# Mutating a nanobody against a Streptomyces MarR family regulator

The target was a MarR family transcriptional regulator from Streptomyces.

Target sequence: MTGSASSQRAALENAVRLYGGYWDTVRGLHTLRDAGHEPQQKHTRRILRGLANDGLLVKVEDRPVRYRAVRTD

Starting nanobody, numbered sequentially along the chain: EVQLVESGGGVVQPGGSLRLSCAASGFTVSRYDLAWYRQAAGIERELIASILSSGSIFYVDSVKGRFTISRDNSENTMYLQMNSLRAEDTGLYYCARNNWQYDPKTYWGQGTLVTVSS

Predicted complex (target, then binder):
Amino acid sequence: MTGSASSQRAALENAVRLYGGYWDTVRGLHTLRDAGHEPQQKHTRRILRGLANDGLLVKVEDRPVRYRAVRTD
Amino acid sequence: EVQLVESGGGVVQPGGSLRLSCAASGFTVSRYDLAWYRQAAGIERELIASILSSGSIFYVDSVKGRFTISRDNSENTMYLQMNSLRAEDTGLYYCARNNWQYDPKTYWGQGTLVTVSS
């Protein structure tokens, strides 16, 4: 079952806050699928970029992109 | 030293099959998350399939049902079985390793070329 865009964004944001570490499209896709969604690569990349624009991730590699989660404490 | 070496690429007709190998050294394939990427001329590398250390597997829609990712721990090698090949599958195929806990970079192989043409 494919989840909505806001539902997938919320799930991935929660995982980023909870688990931290480094994030790329592979981790994003598997995280969303394990949470019961049917993610697509382009949408997952867009979610991760949005989290970076919101300050939750910092880009550390490009082509393909890779992020580090920002520590919240 | 972490190394990934792809092999098995070649020229094949549409509808044909190829099996790619990614031989790993410097780490154990079963303990890491691995993926196959493909790069067509003039395009950025795109993810096509991934297998996590847990055994969880993901395929992008364009290859689902045609490609199968697997690994053989005794050979420390990841594989990509590609069936029903199409012209749009032409490209340079890379295997990659990721470490999400503390390593800021992805490890890449050199790539193996797949050409699907009549």
């Amino acid at each position: 079952m494919t989840g909505s865009a806001s539902s997938q964004r919320a799930a991935l944001e929660n995982a980023v806050r909870l688990y931290g570490g480094y994030w790329d499209t592979v981790r994003g896709l598997h995280t969303l699928r394990d949470a019961g969604h049917e993610p697509q690569q382009k949408h997952t990349r867009r979610i991760l970029r949005g989290l970076a624009n919101d300050g939750l991730l910092v880009k550390v590699e490009d082509r393909p992109v890779r992020y580090r989660a920002v520590r919240t404490d | 030293e972490v190394q990934l070496v792809e092999s098995g690429g070649g020229v094949v007709q549409p509808g044909g099959s190829l099996r790619l190998s990614c031989a790993a050294s410097g780490f154990t394939v079963s303990r890491y998350d691995l993926a196959w990427y493909r790069q067509a001329a003039g395009i950025e590398r795109e993810l096509i399939a991934s297998i996590l250390s847990s055994g969880s597997i993901f395929y992008v829609d364009s290859v689902k049902g045609r490609f199968t990712i697997s690994r053989d721990n005794s050979e420390n090698t990841m594989y990509l079985q590609m069936n029903s090949l199409r012209a749009e599958d032409t490209g340079l195929y890379y295997c990659a390793r990721n470490n999400w806990q503390y390593d800021p970079k992805t490890y890449w192989g050199q790539g193996t070329l797949v050409t699907v043409s009549s």

All structures and binding outcomes described here were predicted by computation, not measured in a laboratory.

## 1. S56P, Y102T and T106M

The first variant changed the binder's S to P at position 56, Y to T at 102 and T to M at 106. S56, in CDR2, had hydrogen-bonded to target H30 and R33. In CDR3, Y102 had grazed target Y22, and T106 had hydrogen-bonded to target E61 and R66.

The variant was predicted to perform on par with the starting design, which remained the incumbent. T102 still grazed Y22, while P56 and M106 made only faint contacts. The lost hydrogen bonds were apparently dispensable, unless something else compensated.

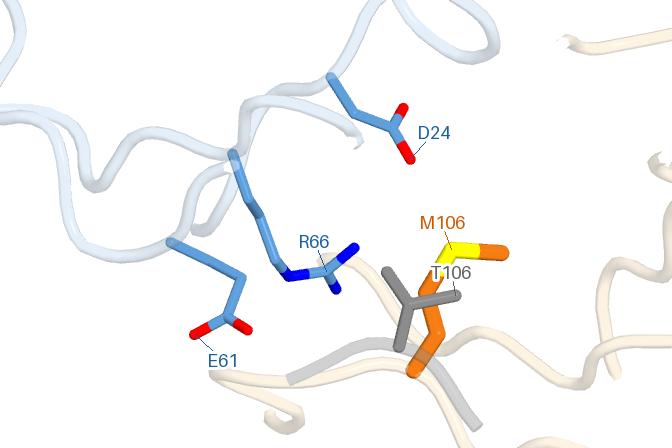
T106M near target D24, E61 and R66, with the old side chain gray, the new one orange and target residues blue. These views use one predicted model apiece and draw its polar contacts as dashes; the text goes by what most predictions agree on, which may be fewer bonds.

## 2. L52N, W100K and T106N

The mutations were L to N at position 52, W to K at 100 and T to N at 106. L52, in CDR2, had rested against target H30. W100, in CDR3, had packed against target V26 and R27 and hydrogen-bonded to D24 and the Y22 backbone. T106 had bonded to target E61 and R66.

The predicted effect on binding was unfavorable, and the incumbent stayed. The complex could not be modelled reliably. Replacing an aromatic ring with a positive charge near target R27 was a plausible cause, though it was not isolated.

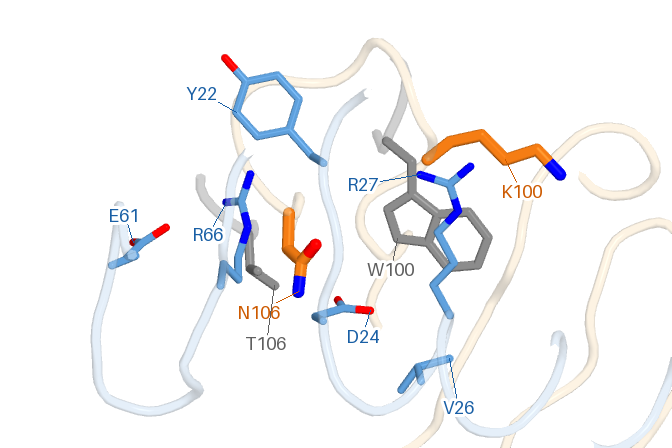
W100K and T106N with target Y22, D24, V26, R27, E61 and R66.

## 3. F58L and N99D

This variant combined F to L at position 58 with N to D at 99. F58, in CDR2, had lain against the target's helical residues L29, H30 and R33. The backbone of N99, in CDR3, had hydrogen-bonded to target R66.

With both mutations, the complex was expected to be about as stable as before, and neither was kept. L58 covered the same patch and D99 preserved the backbone bond, suggesting that the helix did not require an aromatic partner.

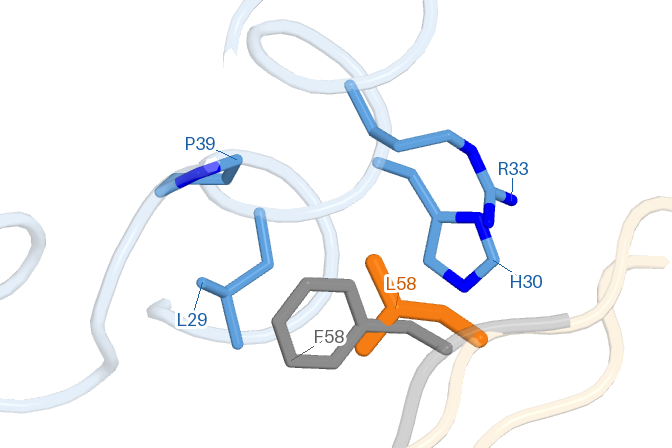
F58L beside target L29, H30, R33 and P39.

## 4. F58L, N99Y and P104W

F to L at position 58 was joined by N to Y at 99 and P to W at 104. F58 had covered target L29, H30 and R33. The backbones of N99 and P104 had bonded to target R66, and the proline had also packed against target Y22.

Against the incumbent, this set likely lost on predicted binding and was dropped. No dependable pose emerged. Since L58 had been tolerated in variant 3, the two bulky additions to CDR3 were the likelier cause.

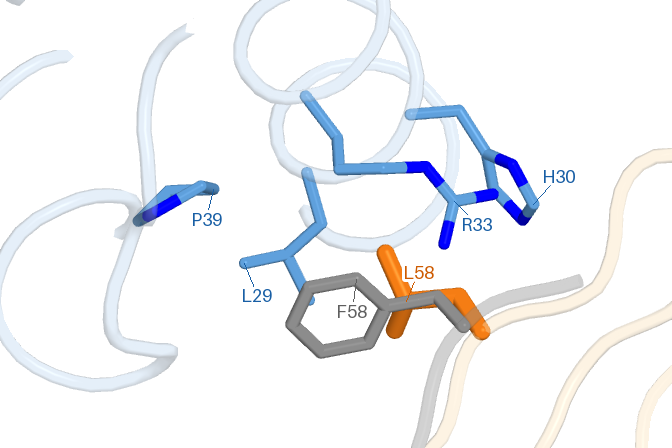
F58L with target L29, H30, R33 and P39.

## 5. Y102V and D103E

Two CDR3 neighbors changed, Y to V at position 102 and D to E at 103. Y102 had brushed target Y22, and the D103 backbone had hydrogen-bonded to target R66.

The variant roughly tied on predicted affinity, leaving the incumbent in place. Both contacts survived, as might be expected when one was marginal and the other was made by the main chain.

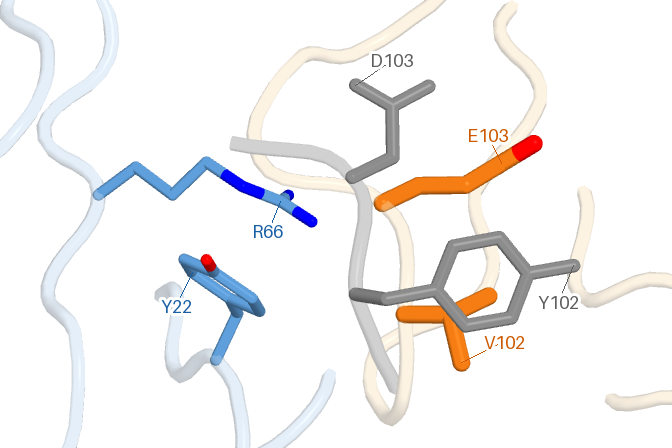
D103E and Y102V near target Y22 and R66.

## 6. F58L

Here F to L at position 58 stood alone, replacing the ring that had lain against target L29, H30 and R33.

The variant performed about as well as the incumbent in the prediction and was not adopted. Leucine met the same residues, so a smaller hydrophobic side chain seemed sufficient. In the framework, binder E44 gained packing with target R63, while hydrogen bonds to target Q40 and Q41 disappeared.

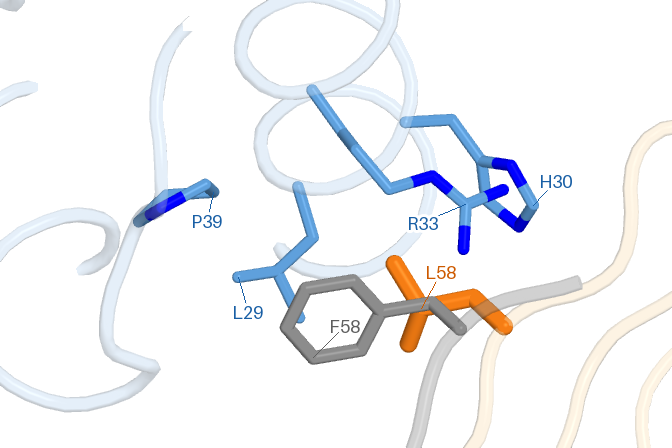
F58L among target L29, H30, R33 and P39.

## 7. P104G

The mutation was P to G at position 104. The proline had touched target Y22 with its ring and bonded to target R66 through its backbone.

The computed effect on binding was neutral, and the incumbent stood. Glycine kept the backbone bond but gave up the packing, and binder D103 lost its bond to R66. The proline ring thus appeared to contribute little on balance.

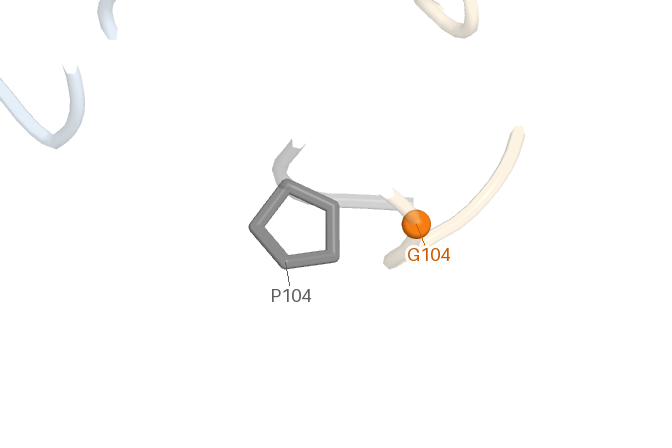
P104G, with the old binder laid onto the new pose.

## 8. S50L, N98Y and N99D

This variant changed S to L at position 50, N to Y at 98 and N to D at 99. S50, in CDR2, had touched target V26 and hydrogen-bonded to H30. N98, in CDR3, had bonded to target D24 and R66, and the N99 backbone to R66.

With these mutations, the complex was predicted to be less stable, and they were discarded. The binder could not be placed with confidence. As D99 had been tolerated earlier, crowding at position 50 or 98 was a reasonable suspicion.

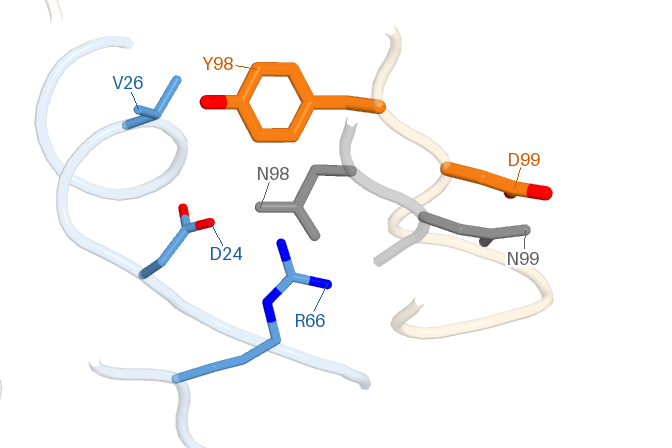
N98Y and N99D with target D24, V26 and R66.

## 9. N99D

N to D at position 99 was next made alone. The asparagine had bonded to target R66 through its backbone.

Against the incumbent, the mutation likely tied on modelled binding and was not retained. The backbone bond persisted, while binder N98 lost its bond to target D24. A negative charge near the arginine brought no evident net gain in this setting.

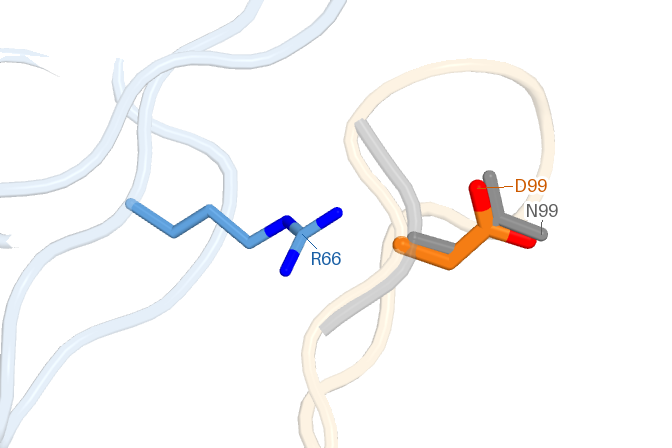
N99D beside target R66.

## 10. Y102L

The binder changed from Y to L at position 102, where the tyrosine had only skimmed target Y22.

The variant drew level on predicted affinity, so the starting design remained the incumbent. L102 made no lasting contact with the target, consistent with a position at the edge of the interface.

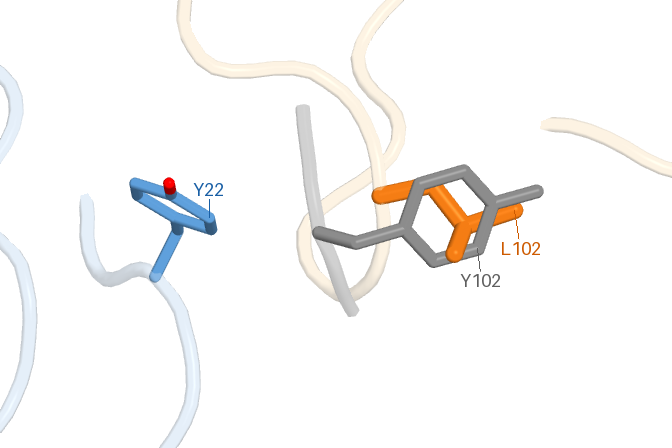
Y102L near target Y22.

## 11. F58L, W100Y and Q101F

The mutations were F to L at position 58, W to Y at 100 and Q to F at 101. F58 had covered target L29, H30 and R33. W100 had packed against target V26 and R27 and bonded to Y22 and D24, while Q101 had grazed Y22.

The variant was predicted to perform far better than the incumbent and replaced it. Y100 kept the hydrogen bonds and now packed against target Y22, D24, R27 and R66. F101 lightly touched target Y19, Y22 and R27, and L58 held the helix patch. Because F58L alone had been neutral, the gain probably arose in CDR3, where tyrosine may have fitted between the arginines better than tryptophan. The contributions of Y100 and F101 could not be separated.

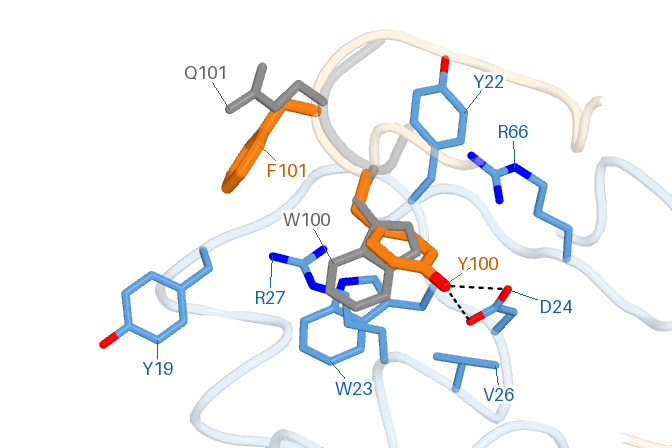
W100Y and Q101F with target Y19, Y22, W23, D24, V26, R27 and R66.

## 12. S56T and Y100R

The new incumbent received S to T at position 56 and Y to R at 100. S56 had bonded to target H30 and R33, and Y100 had nestled among target Y22, D24, R27 and R66.

The predicted effect was strongly unfavorable for binding, and both mutations were dropped. No trustworthy model of the contacts resulted. Arginine probably suffered from losing the ring and facing target R27 and R66, echoing the lysine of variant 2, although T56 may have contributed.

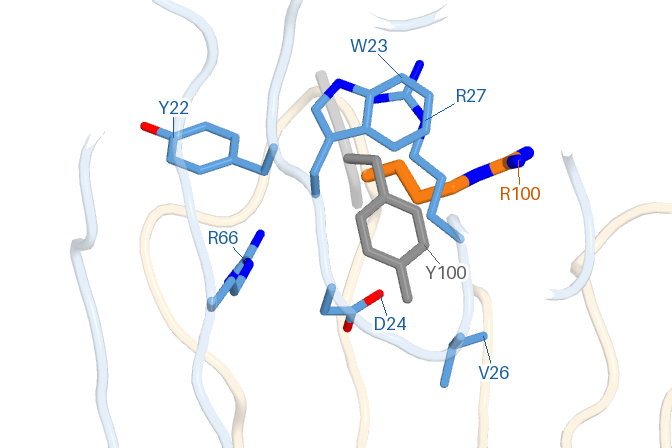
Y100R with target Y22, W23, D24, V26, R27 and R66.

## 13. Y102T

Y to T at position 102, part of the first variant, was now made alone. The tyrosine had still been in only slight contact with target Y22.

With this mutation, the complex was expected to be more stable, and the variant became the incumbent. T102 touched Y22 just as lightly, but binder F101 now packed against target R27. The smaller residue may have let its neighbor settle. That would fit the earlier ties involving T, V and L here, all of which lacked F101.

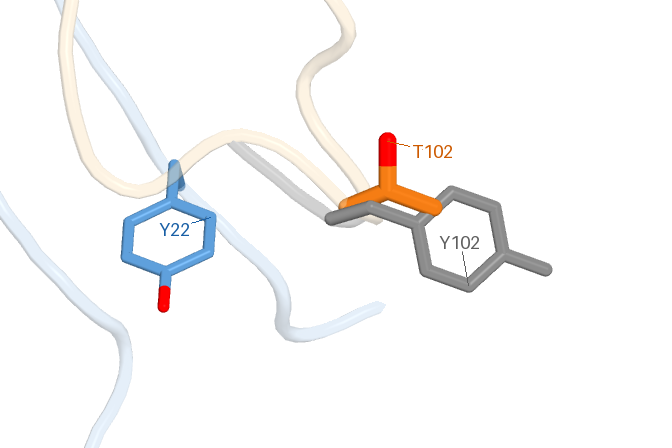
Y102T near target Y22.

## 14. S50L and S56K

Two CDR2 serines changed, S to L at position 50 and S to K at 56. Both had hydrogen-bonded to target H30, and S56 also to R33.

Against the incumbent, the pair likely lost by a wide margin on predicted binding and was rejected. The bound arrangement remained uncertain. Leucine may have crowded the helix, as suspected in variant 8, and lysine may have been repelled by R33, but neither was tested alone.

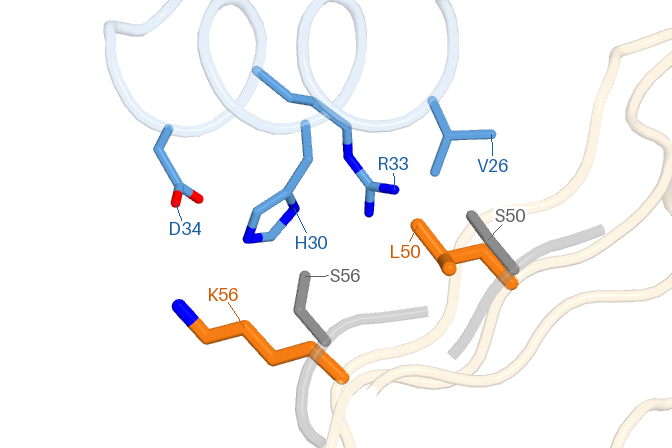
S56K and S50L with target V26, H30, R33 and D34.

## 15. N98L and N99D

This variant changed N to L at position 98 and N to D at 99. In the incumbent, N98 had hydrogen-bonded to target R66, which N99 had scarcely reached.

The variant won on predicted affinity and became the incumbent. L98 packed against target V26, and the D99 backbone bonded to R66. Binder D61 and T106 regained hydrogen bonds to target Q40 and E61, respectively. Leucine plausibly gave the valine a hydrophobic partner without the bulk of the tyrosine in variant 8. However, N99D had been neutral only in an earlier background, so either mutation could have mattered.

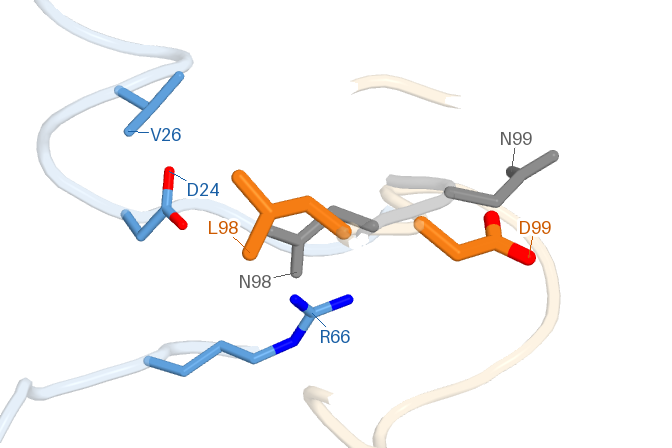
N98L and N99D with target D24, V26 and R66.

## 16. D99A

The mutation was D to A at position 99, whose backbone had bonded to target R66.

The variant was predicted to perform worse than the incumbent, so D99 stayed. Alanine kept the backbone bond, binder F101 gained contact with target G21, and binder D61 lost its bond to target Q40. These shifts did not clearly explain the decline. A small polar side chain, whether N or D, may have supported the loop or suited the surroundings of R66.

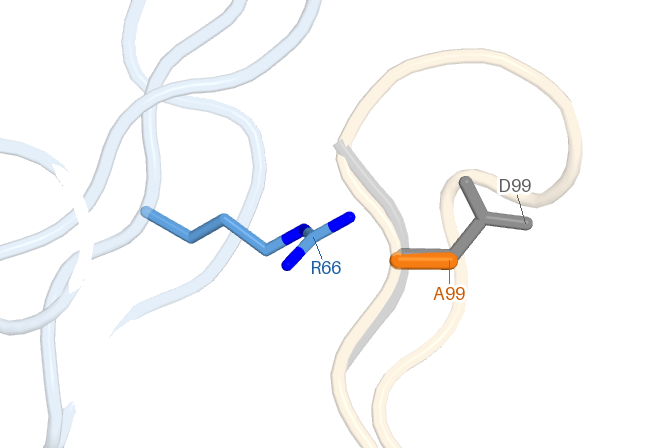
D99A beside target R66.

## The final design and what the predictions favored

The best design was variant 15, predicted to bind far better than the start and modelled with a confident interface. It carried F58L, N98L, N99D, W100Y, Q101F and Y102T.

Final sequence: EVQLVESGGGVVQPGGSLRLSCAASGFTVSRYDLAWYRQAAGIERELIASILSSGSILYVDSVKGRFTISRDNSENTMYLQMNSLRAEDTGLYYCARLDYFTDPKTYWGQGTLVTVSS

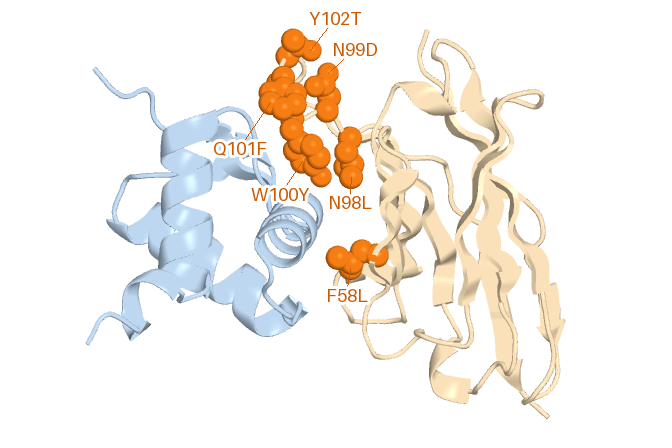
The whole final complex, with the target pale blue, the binder pale orange and the side chains that differ from the start as orange spheres.

In CDR3, the predictions favored an aromatic residue at binder position 100, facing target Y22, D24 and R27. The best arrangement was tyrosine followed by F101 and the small T102, although those two were not among the firm contacts of the final model. Hydrophobic L98 against target V26 was favored together with polar D99. Target R66 was held by the binder backbone at 99, 103 and 104, which may explain why E103 and G104 were tolerated.

In CDR2, the favored designs kept small hydrogen-bonding serines at 50 and 56 and leucine at 52, all facing target H30. Either F or L served at 58 against target L29, H30 and R33. Unmutated framework residues completed the surface, with Y37 and W108 on target P64, E44 on R63, L47 on V26 and D61 on Q40.

The predictions disfavored alanine at binder position 99, as well as combinations that put positive charge at 56 or 100, leucine at 50, or large aromatic rings at 98, 99 and 104. On this arginine-rich surface, they favored compact hydrophobic contacts and well-placed rings, without added positive charge.